Student: The target is an HTH tetR-type domain-containing protein from Bacillales: MAETISLREKKKAKTKLALLEAALALINEGTFRSVLVDDICAQAEVSKVTFFKFFPQKEELLIYFMSIWQVRCYKELADNGKRGFAAVRHAFSMVAEYAEKQPGIMLSLISFLAEQKMHPCVPALSEAELSLLFPDVEAAQRAEIGGKNMHQIFEQCVQEAREDGQLVAHVSNEEAVVLLFSMFYGAYLSAHLFHSDDFMAYYELHLKTLTR

The starting minibinder is: HMLNEAEIAALIAQWVAENIAGDPLAAEKEANWLRVFLTILKDDGKTEISMEDYLEIMAELVELDSQ

Predicted starting complex, target first:
């Protein structure tokens, strides 16, 4: 019984997701840079006042996409029982798979983050948003999923990798997490810059540097 | 008539005074937010805003927060 979400909160969540969905549809073979707020709003049937209330810059849709992606990633790791570097490989495979469907998103996110002098705060998803994303999941599990960010996922994976003897001895847990973030963005960018279709090969090459 | 920055600041100050009584920090925070928000809309549209535009934007913001 998860009927305590107000109609107001449900409408807000639907609107935010509709804006993201419209943006993703519009960048389908193009670039995020070329997508206009006017076109996103027209396709989602949402005013620009509402758009900018939720997303002060167009690029914050990329952060919102990342917020959703990371909770989906955690859900998938939990469902498949992945731990340690097997879980890291699975997370990287999700990035690589998504690259073929929406090739401009990760590059746009990297470009936006490089222009920021501070890593933007990734807002937590509301219970209403989580219920729309995971309609078949019980409320307690949705709350657990929604509480996870990518840093926490990598921390857990690194600790498990060390417990399982997978992590090289000279790298601390904190250092390994930093390196996993470097790989998350950097291996993707490198594969793109060298015109490789095999993003996963680049992720595996990078992860090898941490692996016993 | 298109509003200049001083006119917008005055309208924001008036709105905050009328809608956020007795909390100077909340009032200042909201005024700053509104100034930035209206700048975002002006920059996106590549245009200035009229008094009618301002009133419509504010009415929409109030409606959105009440839904």
């Amino acid at each position: 019984m998860a009927e305590t979400i107000s109609l107001r909160e449900k409408k807000k969540a639907k609107t935010k997701l509709a804006l993201l969905e419209a943006a993703l549809a519009l960048i389908n073979e193009g670039t995020f840079r070329s997508v206009l707020v006017d076109d996103i709003c027209a396709q989602a049937e949402v005013s620009k006042v509402t758009f900018f209330k939720f997303f002060p810059q167009k690029e914050e849709l990329l952060i919102y996409f990342m917020s959703i992606w990371q909770v989906r990633c955690y859900k998938e790791l939990a469902d498949n029982g992945k731990r340690g570097f097997a879980a890291v490989r699975h997370a990287f495979s999700m990035v690589a798979e998504y690259a073929e469907k929406q090739p401009g998103i990760m590059l746009s996110l990297i470009s936006f983050l490089a222009e920021q002098k501070m890593h933007p705060c990734v807002p937590a998803l509301s219970e209403a948003e989580l219920s729309l994303l995971f309609p078949d999941v019980e409320a307690a599990q949705r709350a657990e999923i929604g509480g996870k960010n990518m840093h926490q996922i990598f921390e857990q994976c690194v600790q498990e990798a060390r417990e399982d003897g997978q992590l090289v001895a000279h790298v601390s847990n904190e250092e390994a997490v930093v390196l996993l973030f470097s790989m998350f963005y950097g291996a993707y960018l490198s594969a793109h810059l060298f015109h490789s279709d095999d993003f996963m090969a680049y992720y595996e090459l990078h992860l090898k540097t941490l692996t016993r | 008539h298109m509003l200049n920055e001083a006119e917008i600041a005055a309208l924001i100050a008036q709105w905050v005074a009328e809608n956020i009584a007795g909390d100077p920090l909340a009032a200042e925070k909201e005024a700053n937010w509104l100034r930035v928000f209206l700048t975002i809309l002006k920059d996106d549209g590549k245009t200035e805003i009229s008094m009618e535009d301002y009133l419509e934007i504010m009415a929409e913001l109030v409606e959105l927060d009440s839904q």

Where do they meet?

Tutor: Binder helices 2 and 3 cover a mostly helical patch around the target's V49 and F52, flanked by its K48 and K53. All structures and binding changes here are computed, not measured.

Student: What does I40→R/L61→F do?

Tutor: Predicted affinity is far lower. Both original residues sit in the interface, I40 against target F52 and P56, and L61 against target V49. Charge and bulk may suit this nonpolar patch poorly, but the variant has no reliable pose to confirm that.

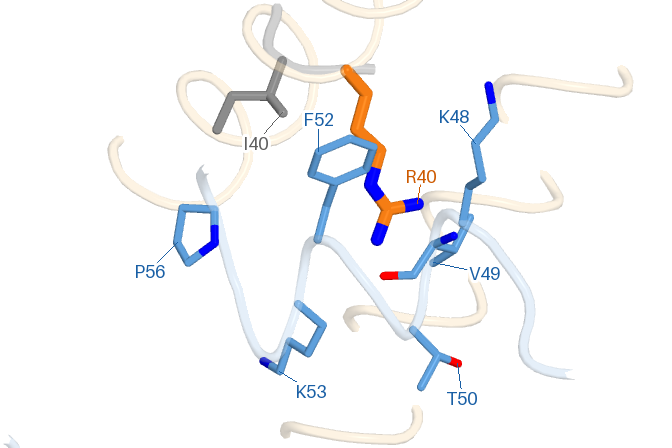
I40→R overlaid on the earlier pose near target F52 and P56, with the old side chain gray, the new orange and target residues blue. Only one of the repeated predictions is pictured each time, with dashes for its possible hydrogen bonds; the text goes by what most predictions agree on, which may be fewer bonds.

Student: And D44→K/G45→T?

Tutor: It is predicted to impair binding. Helix 2's D44 forms a salt bridge with target K48, which the loop residue G45 only grazes. The pose is uncertain, but lysine would trade attraction for repulsion there, even while removing an acid near target D38.

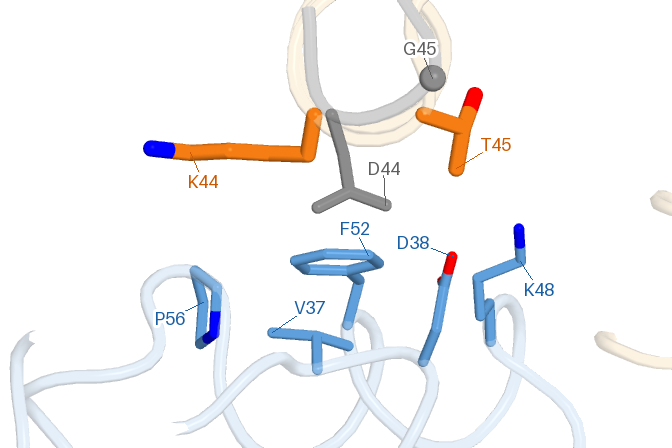
D44→K/G45→T beside target D38, K48 and F52.

Student: What about F37→N/I40→L?

Tutor: Predicted affinity falls sharply, leaving no dependable pose. On helix 2, F37 lies against target V49, F52 and K53. Asparagine offers less nonpolar surface, though reshaping I40 could also matter.

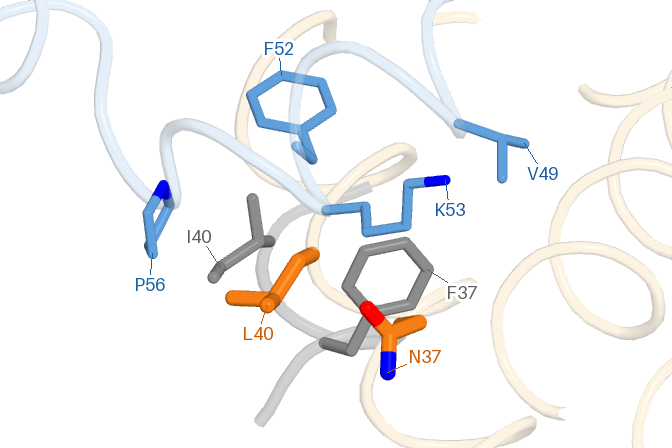
F37→N/I40→L near target V49, F52, K53 and P56.

Student: F37→L/L41→W?

Tutor: This is predicted to diminish binding greatly. Both original side chains touch target V49 and F52. Tryptophan might crowd them, but the new contacts are unresolved.

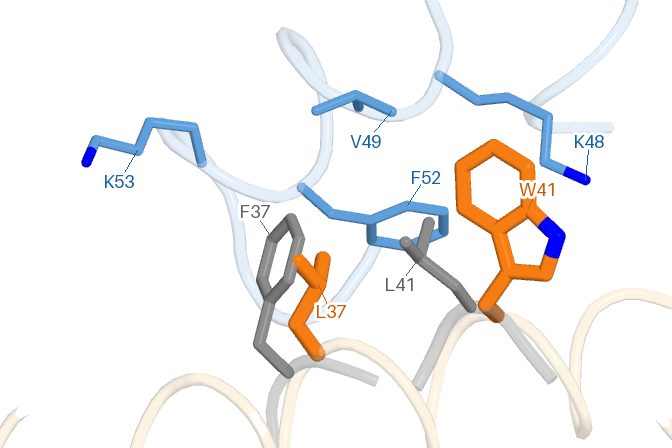
F37→L/L41→W near target V49 and F52.

Student: On helix 3, how does I57→L/E60→T/D65→T fare?

Tutor: Predicted affinity is lower. I57 and E60 rest on target V49, E60 hydrogen-bonds to target S47, and D65 pairs with target K53. Uncharged threonines may serve these polar partners less well, though the pose is unclear.

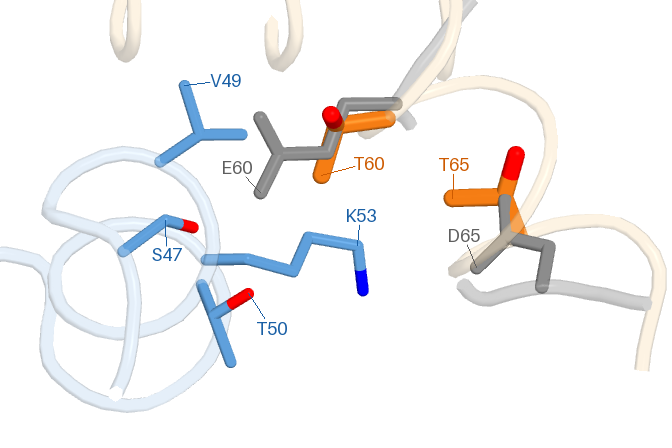
E60→T and D65→T near target S47, V49 and K53.

Student: And D44→G/E60→K/L61→F?

Tutor: It is predicted to impair binding. No trustworthy pose emerges, but glycine cannot keep the salt bridge to target K48, and the other replacements alter residues covering target V49.

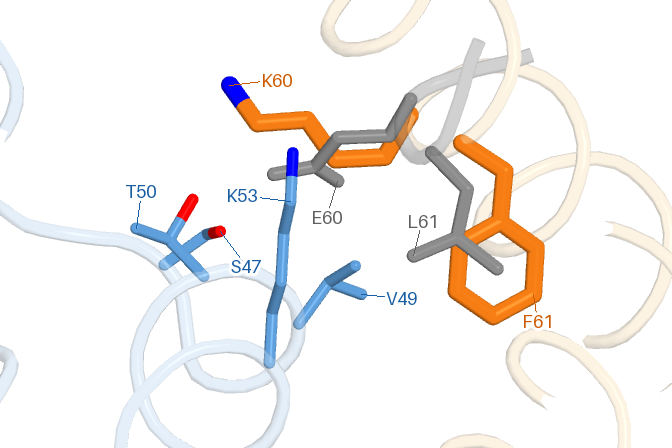
E60→K and L61→F near target S47 and V49.

Student: I40→T/D65→N?

Tutor: Predicted affinity is much lower, with the placement uncertain. Threonine offers target F52 less nonpolar surface, and asparagine offers target K53 no charge. Either could contribute.

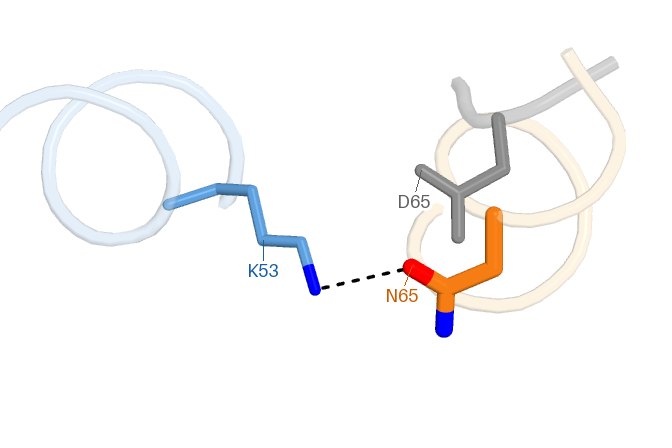
D65→N beside target K53.

Student: What happens with E60→A/D65→Y?

Tutor: Predicted affinity is about the same. A60 still touches target V49 but loses the bond to S47, while Y65 lies against target K53 in place of the salt bridge. The binder also shifts: its W33 leaves target K53 and its F37 leaves V49 and F52. Binder R35 now reaches target F52's backbone and P56, and binder V36 meets target V49, perhaps offsetting the losses.

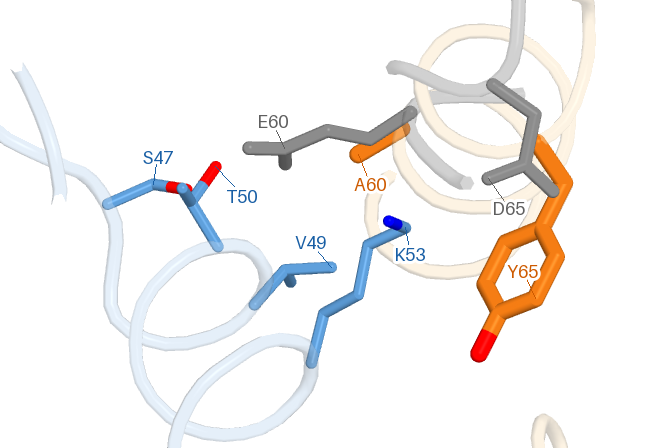
E60→A/D65→Y near target S47, V49 and K53.

Student: How about W15→Y/K42→E?

Tutor: Predicted affinity drops steeply, and no reliable pose remains. Neither W15 in helix 1 nor K42 in helix 2 steadily touches the target, so contacts don't explain this.

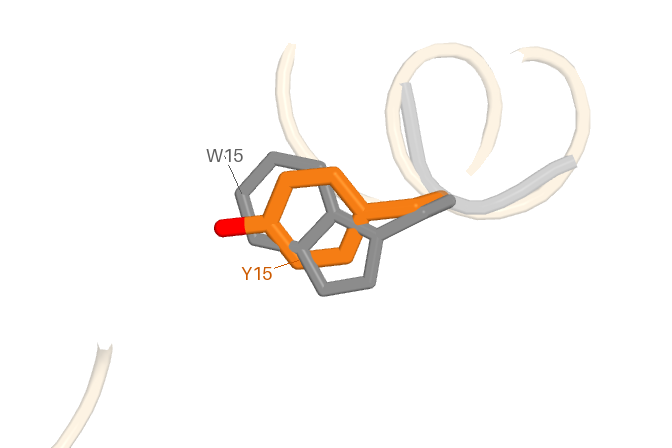
W15→Y overlaid on the earlier pose, with no target residue close enough to draw.

Student: And W33→Y/F37→M/Q67→M?

Tutor: It is predicted to boost binding greatly and becomes the incumbent. Unlike the larger originals, Y33 and M37 make no steady target contact. The binder shifts, withdrawing its L41 and D44 from target F52. Its R35 hydrogen-bonds to F52's backbone and touches target P56, while its V36 meets target V49. At the tail, Q67's hydrogen bond to target K11 gives way to M67 resting on K11 and bonding through its backbone to target R8.

Smaller side chains may let helix 2 settle better, but no replacement is isolated. E60→A/D65→Y gains the same R35 and V36 contacts without predicted benefit, so keeping those acids may matter too.

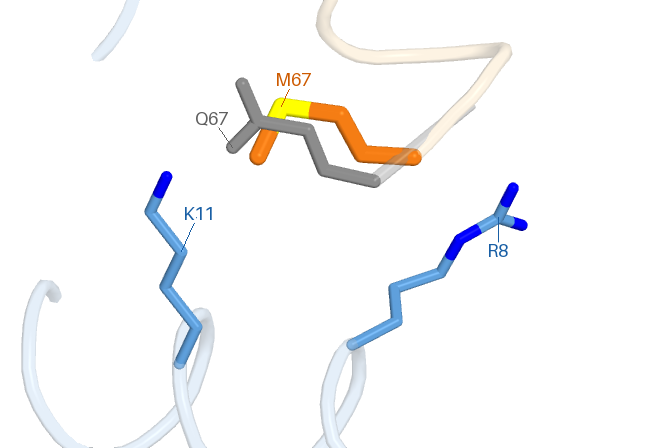
Q67→M beside target R8 and K11.

Student: From this incumbent, what does I57→A/D65→Q do?

Tutor: Predicted affinity is far lower. The pose is doubtful, but alanine would cover less of target V49, and glutamine cannot form the salt bridge to target K53.

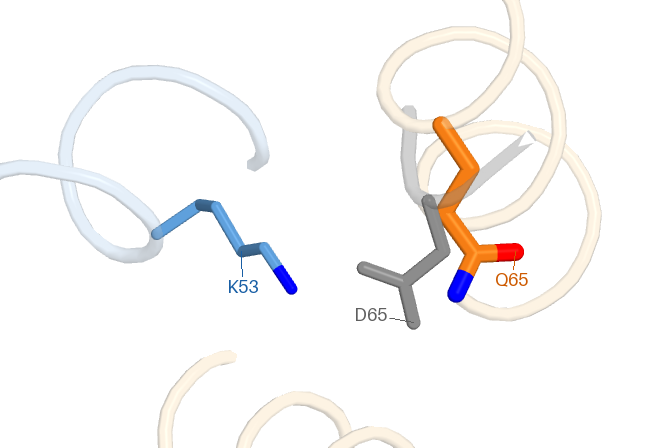
D65→Q overlaid on the earlier pose beside target K53.

Student: R35→W/T39→Y/M67→W?

Tutor: This is predicted to impair binding severely, with no clear pose. R35 and T39 both engage target F52, and M67 lies by target R8 and K11. Large rings may not fit these places.

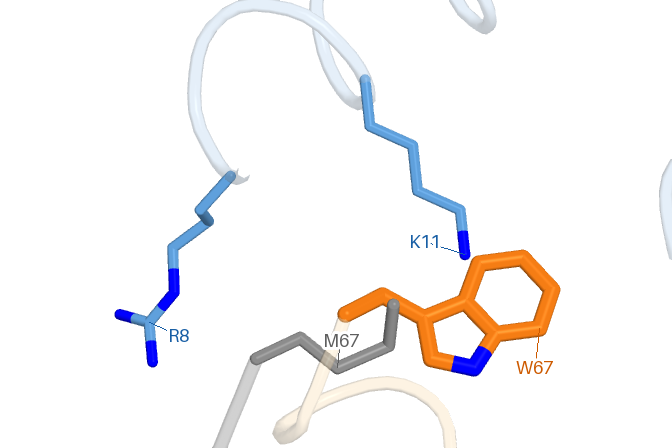
M67→W overlaid on the earlier pose near target R8 and K11.

Student: What about E60→S/D65→V?

Tutor: Predicted affinity is much lower. S60 still touches target V49 but loses E60's hydrogen bonds to target S47 and T50. V65 merely brushes target K53, with no salt bridge. Unlike the earlier tyrosine, it seems to offer little in exchange.

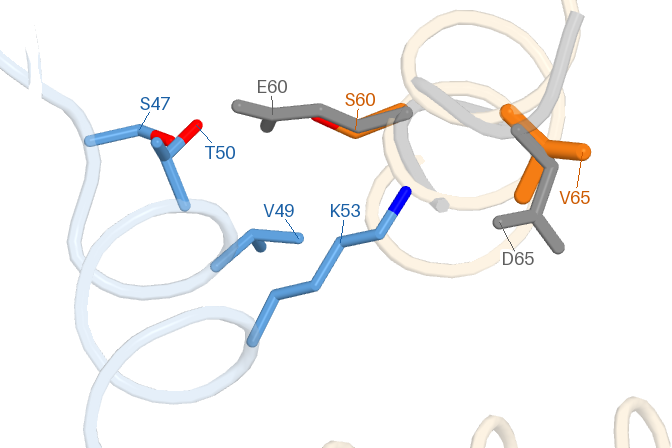
E60→S/D65→V near target S47, V49, T50 and K53.

Student: And I57→W/E60→H?

Tutor: It is predicted to diminish binding sharply. Rings could crowd target V49 and disturb the bonds to target S47 and T50, though the new arrangement is unresolved.

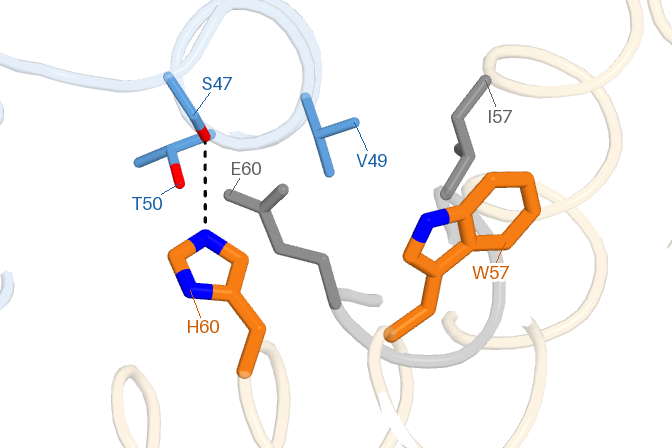
I57→W/E60→H near target S47, V49 and T50.

Student: How does A17→E/T39→N/M67→Q fare?

Tutor: Predicted affinity is far lower, without a dependable pose. A17 in helix 1 has no steady target contact, T39 touches target F52, and M67 meets target R8 and K11. These contacts don't single out a cause.

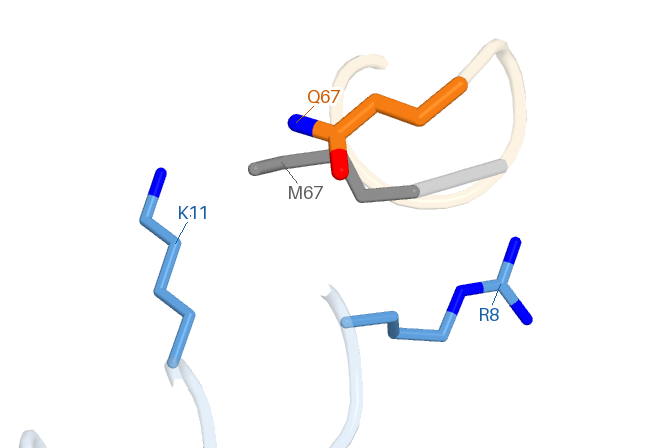
M67→Q overlaid on the earlier pose near target R8 and K11.

Student: And T39→S/M67→Q?

Tutor: This is predicted to improve binding, making it the new incumbent. S39 stays against target F52 and adds a hydrogen bond to target P56's backbone, perhaps because a smaller side chain can approach more closely. Q67 keeps the backbone bond to target R8 and rests on R8 instead of K11. Binder D43 gains contact with target V37, while binder E60 loses its bond to target T50. Neither replacement earns sole credit, but the previous variant's loss now seems more likely due to A17→E or T39→N.

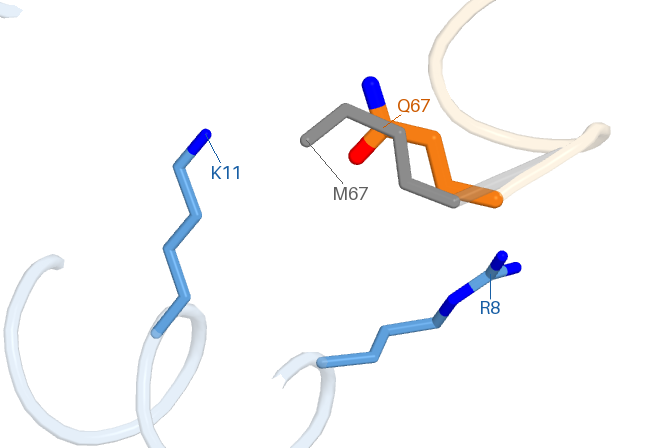
M67→Q beside target R8 and K11.

Student: What does D43→E/D44→E/L64→F do?

Tutor: Predicted affinity falls a long way. Both longer acids on helix 2 escape target D38, and E44 keeps its salt bridge to target K48. E43 loses its own bridge to K48, bonding to target V37's backbone instead. On helix 3, F64 adds target F54 to L64's partners, T50 and K53, and binder L61 reaches K53. However, binder S39 loses its bond to target P56 and binder I57 leaves target V49, suggesting that the larger side chains disturb the fit.

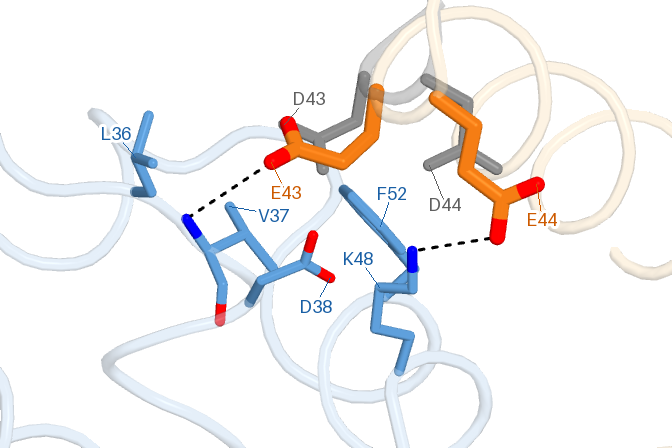
D43→E and D44→E near target V37, D38, K48 and F52.

Student: Which design is best overall?

Tutor: The incumbent carrying W33→Y/F37→M/T39→S, with Q67 restored. Its predicted affinity is far higher than the starting design's, and its modelled interface is confident. Its sequence is: HMLNEAEIAALIAQWVAENIAGDPLAAEKEANYLRVMLSILKDDGKTEISMEDYLEIMAELVELDSQ

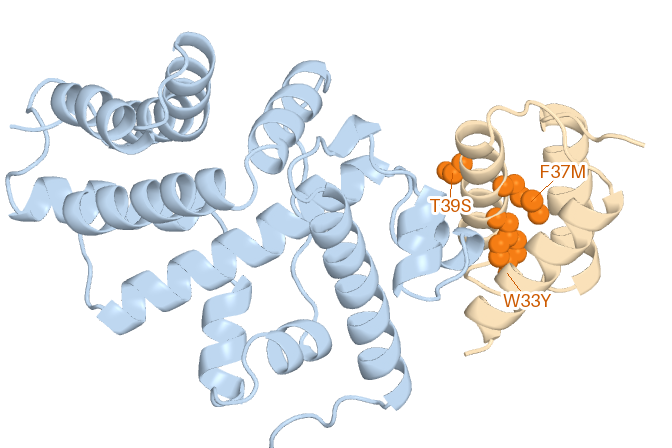
The final complex, with the target pale blue, the binder pale orange and side chains differing from the start as orange spheres.

Student: So what does this target want from a binder?

Tutor: The predictions favor aliphatic side chains at binder positions 36, 40, 57 and 61 around target V49, with 36 and 40 also covering F52, and L64 against target T50 and K53. Polar groups ring that patch. Binder R35 and S39 bond to the backbone of target F52 and P56, and binder D43 and D44 pair with target K48 despite nearby D38. Binder E60 bonds to target S47, D65 pairs with target K53, and Q67's backbone meets target R8.

Because the replacements come in groups, individual preferences remain inferences. Still, the predictions favor the smaller Y33 and M37 over the original aromatics. They generally disfavor adding bulk or charge over target V49 and F52, or removing the acids that face the target's lysines without supplying other contacts.